Mutating a nanobody against a class IV adenylate cyclase

The target was a class IV adenylate cyclase from Thermoproteaceae, or possibly one domain of it: MFEVEVKYRVTDHTNIRDKLRELNAKFLEHTEETDVYFNSPVRDFAKTDEALRVRVYGDGTVVVTYKGPRIGDVGKTREEINVVTNDLDNTLEMLKRLGFREVARIVKRRDIYNYENFTVYLDTVEGLGNFVEVETMVNDKGLIDKATEEVLRFGDKLGLSRDWIERRTYLELMLEKLGVNKP

The starting binder was this nanobody, numbered sequentially along its chain: QLQLVETGGGLVKPGGSLRLSCVVSGFTFSTAILAWVRQAPGKELEWVSTISNGNGVTYYEDSVRGRFTISTDNAKNTLYLQMSSLKPEDTAVYYCARAVAGKIYYLDLFSPWGQGTQVTVSS

Predicted complex (target, then binder):
């Protein structure tokens, strides 16, 4: 299962909400998410372009996600493996006991919309600002390029300029921001 | 505790109808995204239908569109699947589940799940 996704940096969500309403896109859910990212004790995920994340939702649901290296040029397409649990403290403790080290936390508020085969996320990320992510899912690696073009065309329809594309992940942006705060 | 309990399965002849129920407790029902998933003998799990309960929007797998209807009753915390025009290929164990974070048909992100109810369509 491959998540085909493009991220856009925006100043706010006013225009995108108007466009979603005009298309009769369906609001699904508001979430508040805390993402805790880890690095491996045996290989550097920054070098291998992997990710391990524990996501906590406002309702207490916990999802552990492994993300494989990025595939494709423009989007953030990755293979994902997800495990749902409801035990945050033991999940974090188990990873720490296995030698995984926390590298960053990302806290965001997210509104989720659906339009046809697309999911649109309106994100406000603490310390990073406002973003829109446009996503679709494919089962076959050979479909990623076509799906990426479909996502980009849908972004155009939503009024999202391709100049606003942010290729860095929230983790990368947060790590860059933390480094910029040196005296 | 978070629970989903399915009932209403059984044996039915081709062309018949059946209504499945799923009683939910332990999480907020009125805004949940809820799904039906089935597993035919020797097959993988197959997504059937999802409802976004907060806005009433429904989604169906192509082979059941027009024959199955997903619905909810907030007063009873109950999810339903009304099945009509049943076919032998609809024979499966049917599960209800909650979808996490707007994932309408991505089964890896469904939690919790019910224990399932058997539907058998046979002459």
């Amino acid at each position: 299962m491959f998540e085909v996704e493009v991220k856009y940096r925006v100043t706010d969500h006013t225009n995108i909400r108007d466009k979603l309403r005009e298309l009769n896109a369906k609001f699904l859910e508001h979430t508040e998410e805390t993402d805790v990212y880890f690095n491996s004790p045996v290989r550097d995920f920054a070098k291998t372009d992997e990710a391990l994340r524990v996501r906590v939702y406002g309702d207490g649901t916990v999802v552990v996600t492994y993300k494989g290296p990025r595939i494709g040029d423009v989007g953030k397409t990755r293979e994902e493996i997800n495990v749902v649990t409801n035990d945050l403290d033991n999940t974090l403790e188990m990873l720490k006991r296995l030698g995984f080290r926390e590298v960053a936390r990302i806290v965001k508020r997210r509104d989720i919309y659906n339009y046809e085969n697309f999911t649109v996320y309106l994100d406000t990320v603490e310390g990073l600002g406002n973003f829109v992510e446009v996503e679709t899912m494919v089962n076959d690696k050979g479909l990623i390029d076509k799906a990426t073009e479909e996502v980009l065309r849908f972004g155009d329809k939503l009024g999202l300029s391709r100049d606003w594309i942010e290729r860095r992940t929230y983790l990368e942006l947060m790590l860059e921001k933390l480094g910029v705060n040196k005296p | 505790q978070l629970q989903l309990v399915e009932t209403g399965g059984g044996l039915v002849k081709p062309g018949g109808s059946l209504r499945l129920s799923c009683v939910v407790s332990g999480f907020t029902f009125s805004t949940a995204i809820l799904a039906w998933v089935r597993q035919a003998p020797g097959k993988e799990l197959e997504w059937v239908s999802t409802i976004s309960n907060g806005n009433g929007v429904t989604y169906y797998e192509d082979s059941v569109r027009g024959r199955f209807t997903i619905s909810t009753d907030n007063a009873k915390n109950t999810l339903y699947l009304q099945m009509s025009s049943l076919k032998p290929e609809d024979t499966a164990v049917y599960y209800c589940a909650r979808a996490v974070a707007g994932k309408i048909y991505y089964l890896d992100l469904f939690s919790p799940w019910g224990q399932g109810t058997q539907v058998t369509v046979s002459s």

Every structure and outcome here came from computation, not from laboratory measurement.

The first mutant, p.Tyr106Arg, was predicted to improve binding. In the binder's CDR3 loop, Tyr106 had rested against target Met1 and Met137. Arginine kept those contacts and added salt bridges to target Glu3 and Glu80, suggesting that a long, positive side chain suited this acidic patch. The mutant became the best design so far.

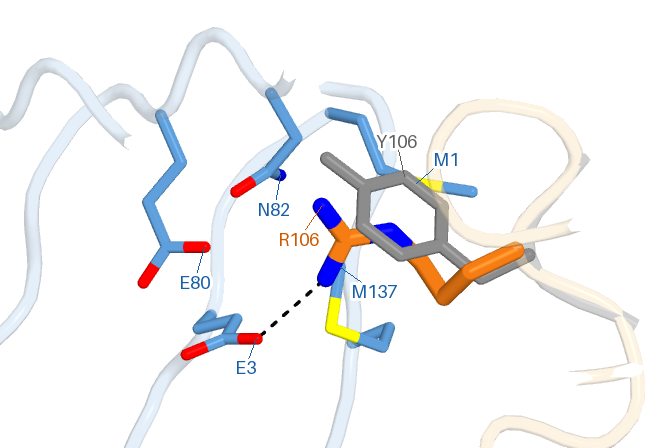
The p.Tyr106Arg site, with the old side chain gray, the new one orange, and target Met1, Glu3, Glu80, Asn82 and Met137 blue. Each close-up shows one of several predicted models, with close polar atoms joined by dashes; the text goes by what most predictions agree on, which may be fewer bonds.

On that background, p.Gly102Tyr sharply lowered predicted binding. The glycine's backbone had hydrogen-bonded to target Glu29. Tyrosine instead lay against target residues including Tyr57 and Tyr121 and bonded to Glu33 and Arg110. However, binder Ile104 left target Leu28, and binder Asp108 came near the similarly charged target Glu80. Accommodating the ring probably displaced CDR3.

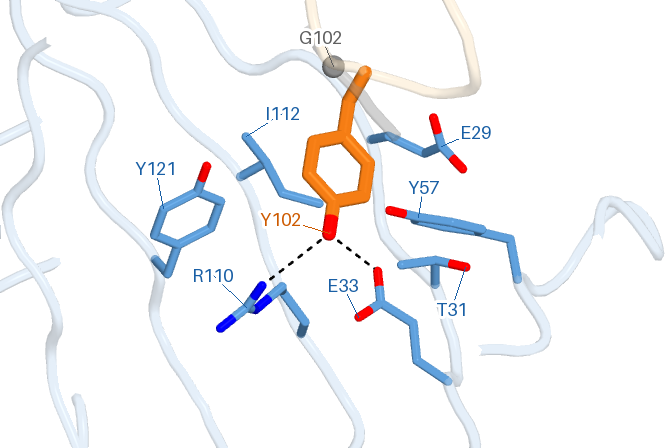
The p.Gly102Tyr site with target Glu29, Glu33, Tyr57, Arg110 and Tyr121.

With p.Lys103Phe, the binder was expected to hold the target far more loosely. In CDR3, Lys103 had formed salt bridges with target Glu3 and Glu135 and a hydrogen bond with Tyr121. Phenylalanine can supply none of these, a likely explanation, although the mutant could not be placed reliably.

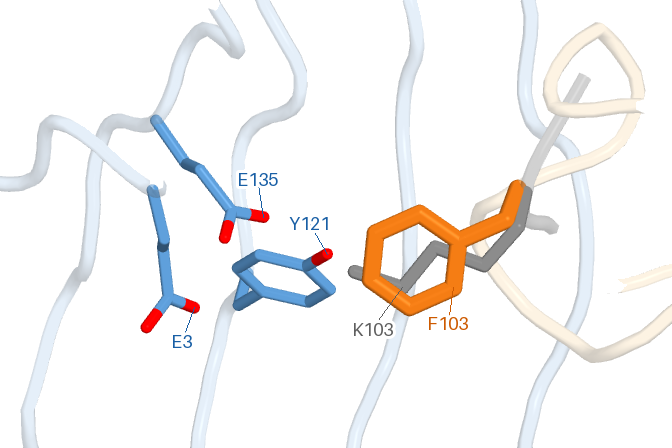
The p.Lys103Phe site with target Glu3, Tyr121 and Glu135.

The computed verdict on p.Arg98Gln was greatly reduced binding. Arg98, at the start of CDR3, had paired with target Asp59 and hydrogen-bonded to Thr61. No dependable arrangement emerged for the mutant, but since glutamine is polar and neutral, the missing charge was a plausible cause.

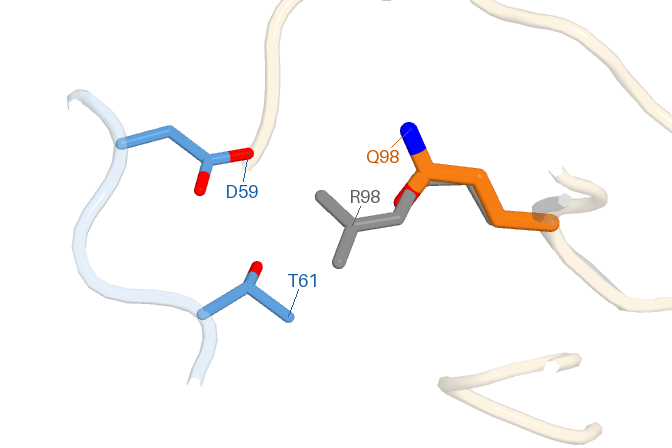
The p.Arg98Gln mutant laid onto the earlier design's pose, with target Asp59 and Thr61.

Making p.Val100Ile/p.Ala101Gly in CDR3 improved predicted binding. Isoleucine retained valine's contacts with target Tyr57 and Thr61 and also reached Val84. Glycine gave up alanine's packing against Tyr57 and only grazed the surface. Added hydrophobic contact, a freer backbone or both may have helped. Both mutations joined Arg106 in the best design so far.

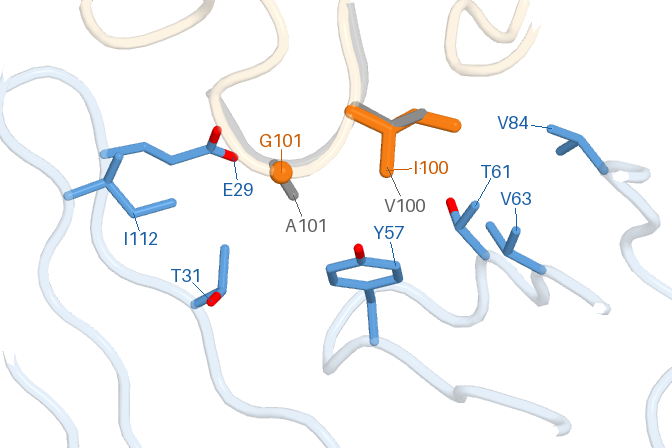
The p.Val100Ile/p.Ala101Gly sites with target Glu29, Tyr57, Thr61 and Val84.

In CDR2, p.Val57Asp kept modelled binding about steady. Aspartate leaned on target Lys26 as valine had, forming no salt bridge despite their opposite charges, and binder Tyr59 lost its hydrogen bond to target Asn114. The mutation was not kept.

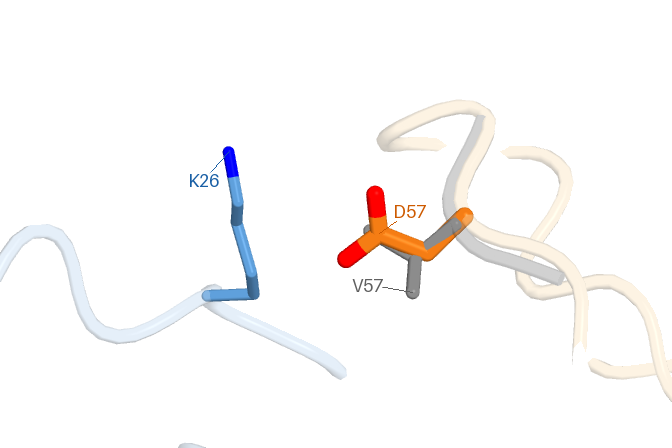
The p.Val57Asp site with target Lys26.

With p.Ile33Thr in CDR1, the binder was predicted to bind more loosely. Threonine traded isoleucine's packing against target Leu28 for a hydrogen bond to Glu29. Binder Ser52 gained a bond to the Leu28 backbone and binder Tyr59 settled against that leucine, but these apparently did not make up for the lost hydrophobic contact.

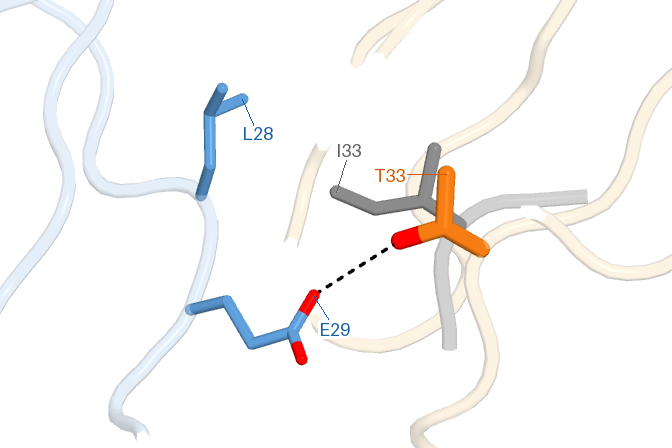
The p.Ile33Thr site with target Leu28 and Glu29.

The verdict on p.Gly101Tyr was a large drop in predicted binding. Where glycine had skimmed the target, tyrosine packed against Tyr57 and hydrogen-bonded to Asp59. Meanwhile, binder Lys103 lost its salt bridge to target Glu135, suggesting that the added bulk disturbed a more valuable interaction nearby.

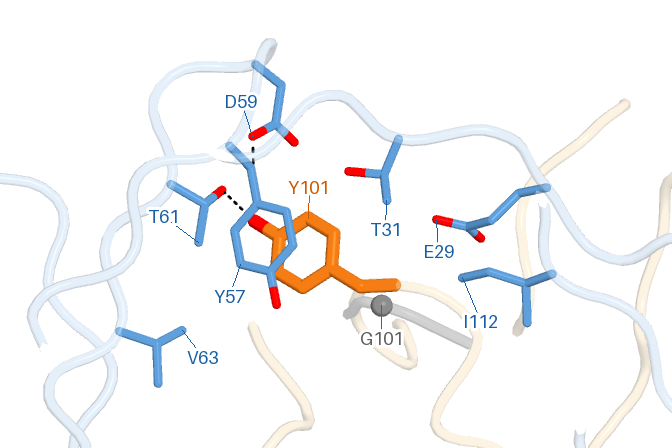
The p.Gly101Tyr site with target Glu29, Thr31, Tyr57 and Asp59.

Introducing p.Ile104Asp was expected to compromise binding severely. This CDR3 isoleucine had covered target Leu28. The mutant's position on the target was too uncertain to interpret, but a carboxylate is costly to strip of water and would probably make a poor neighbor for leucine.

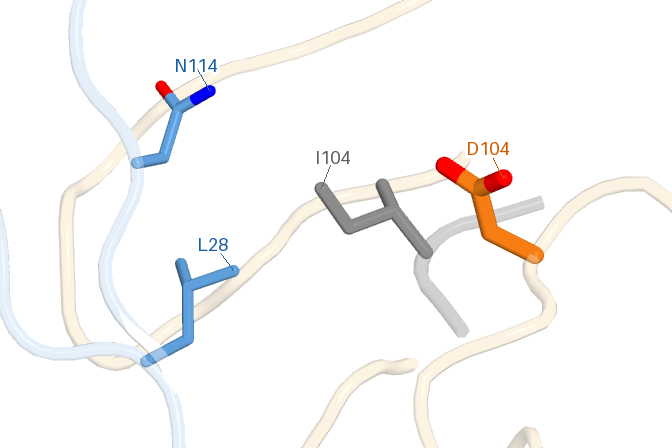
The p.Ile104Asp site with target Leu28 and Asn114.

Next, p.Gly101Pro lowered computed binding steeply. Glycine had only brushed target Glu29, Thr31, Tyr57 and Ile112, and the mutant yielded no trustworthy pose. With so little direct contact to lose, the likelier problem was that proline's ring restricted the backbone and changed the loop's shape.

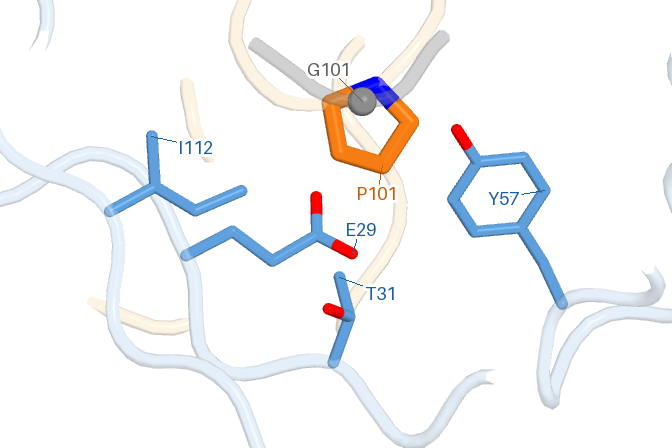
The p.Gly101Pro site with target Glu29, Thr31, Tyr57 and Ile112.

The double mutant p.Ile33Thr/p.Tyr105Phe was modelled as binding less tightly than the best design so far. Thr33 again gave up target Leu28, and this time hardly reached Glu29. Neither aromatic residue at CDR3 position 105 touched the target consistently. The threonine had been unfavorable alone, so it could have accounted for this result.

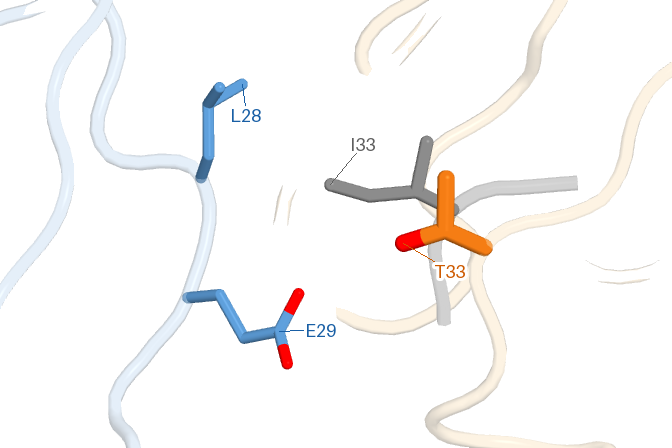
The p.Ile33Thr site with target Leu28 and Glu29.

For p.Ile100Val/p.Arg106Tyr, the prediction was much weaker binding. Valine held target Tyr57 but lost Thr61 and Val84, while tyrosine exchanged the salt bridges to target Glu3 and Glu80 for contact with Met137. Binder Tyr105 also met Met137, and binder Ile33 left target Leu28. The cost could not be divided between these reversions, but Gly101, which remained, did not offset them.

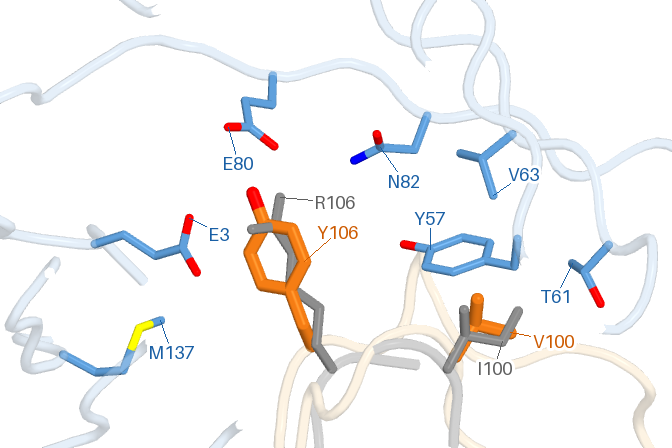
The p.Ile100Val/p.Arg106Tyr sites with target Glu3, Tyr57, Thr61, Glu80 and Met137.

Making p.Asp108Gln in CDR3 left predicted binding essentially untouched. Aspartate had hydrogen-bonded to target Asn82, and glutamine did likewise while also reaching that residue's backbone. The extra bond may merely have replaced one with water. The best design so far kept Asp108.

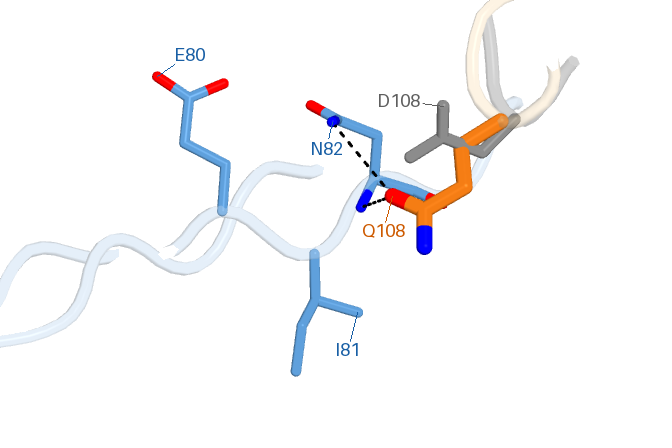
The p.Asp108Gln site with target Glu80, Ile81 and Asn82.

Back in CDR1, p.Ile33Lys greatly lowered expected binding. Lysine formed a salt bridge with target Glu29 but abandoned isoleucine's contact with Leu28. As with threonine, a polar interaction with the glutamate seemed a poor exchange for a nonpolar fit against the leucine.

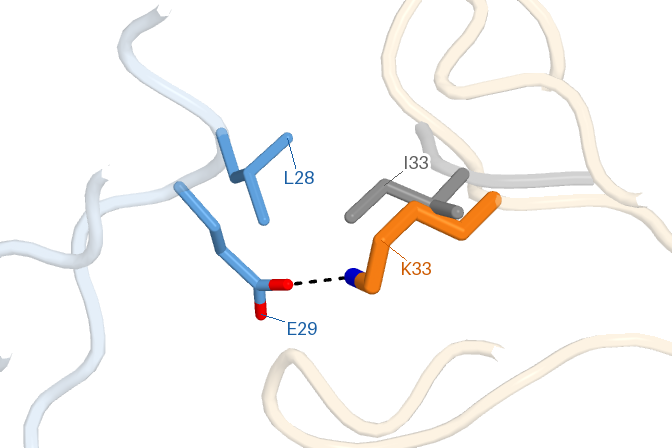
The p.Ile33Lys site with target Leu28 and Glu29.

With p.Asn55Ile in CDR2, the binder's predicted grip loosened. Asparagine had hydrogen-bonded to the backbone of target Phe27, whereas isoleucine made only glancing contact. Although phenylalanine is hydrophobic, what it offered here was a polar backbone group, which probably called for a polar partner.

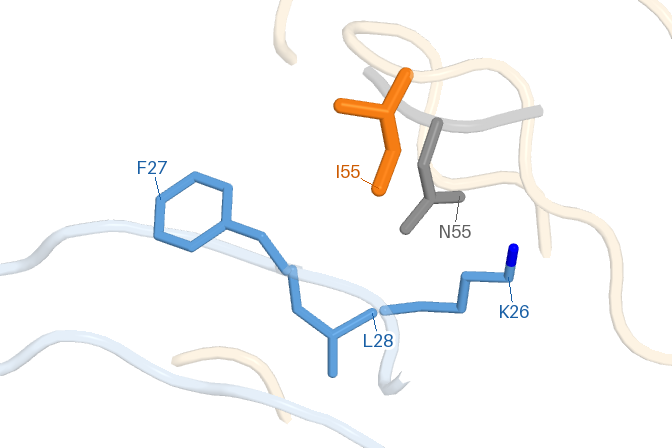
The p.Asn55Ile site with target Lys26, Phe27 and Leu28.

The computed verdict on p.Arg106Tyr/p.Asp108Thr was reduced binding. Tyrosine lay against target Met1 and Met137 without arginine's salt bridges to Glu3 and Glu80. Threonine lost the hydrogen bond to target Asn82, only brushing it and Val84. The result agreed with the earlier preference for Arg106, leaving threonine's own effect unresolved.

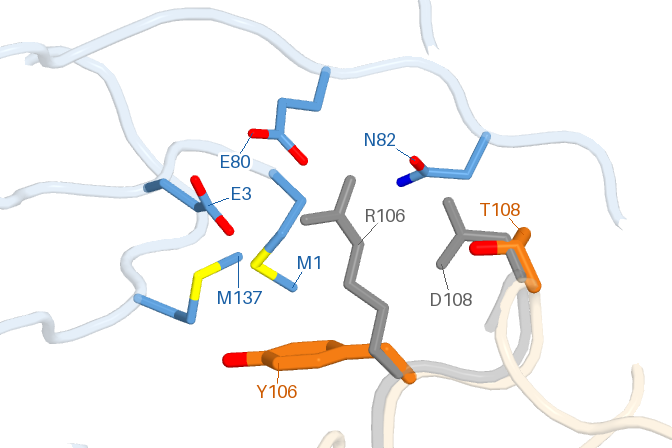
The p.Arg106Tyr/p.Asp108Thr sites with target Met1, Glu3, Glu80, Asn82 and Met137.

The best design overall carried p.Val100Ile/p.Ala101Gly/p.Tyr106Arg and was predicted to bind far better than the starting nanobody, with moderate confidence in its modelled interface. Its sequence was: QLQLVETGGGLVKPGGSLRLSCVVSGFTFSTAILAWVRQAPGKELEWVSTISNGNGVTYYEDSVRGRFTISTDNAKNTLYLQMSSLKPEDTAVYYCARAIGGKIYRLDLFSPWGQGTQVTVSS

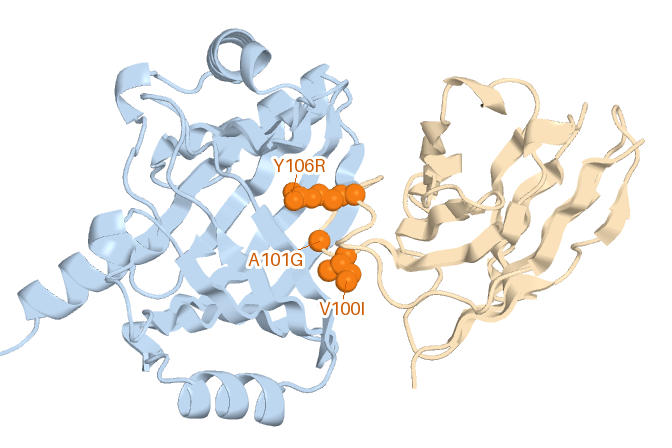
The whole final complex, with the target pale blue, the binder pale orange and the side chains that differ from the start as orange spheres.

Against this target, the predictions favored a binder whose CDR3 brought positive side chains to the acidic residues of a surface made mostly of strands. Binder Arg98 met target Asp59, Lys103 met Glu3 and Glu135, and Arg106 met Glu3 and Glu80. They also favored hydrophobic side chains at binder positions 33 and 104 against target Leu28, and a hydrogen-bonding one at 55 for the target's Phe27 backbone. Binder Ile100 and Gly101 were preferred as a pair, near target Tyr57, with glycine retained at 102.

Binder positions 57 and 108 each tolerated a substitution without benefit. The predictions argued against removing the positive charges, putting polar or charged groups beside target Leu28, or introducing a bulky ring at binder position 101 or 102 or a proline at 101. New contacts did not pay when they came at the expense of the salt bridges or the hydrophobic cover over Leu28.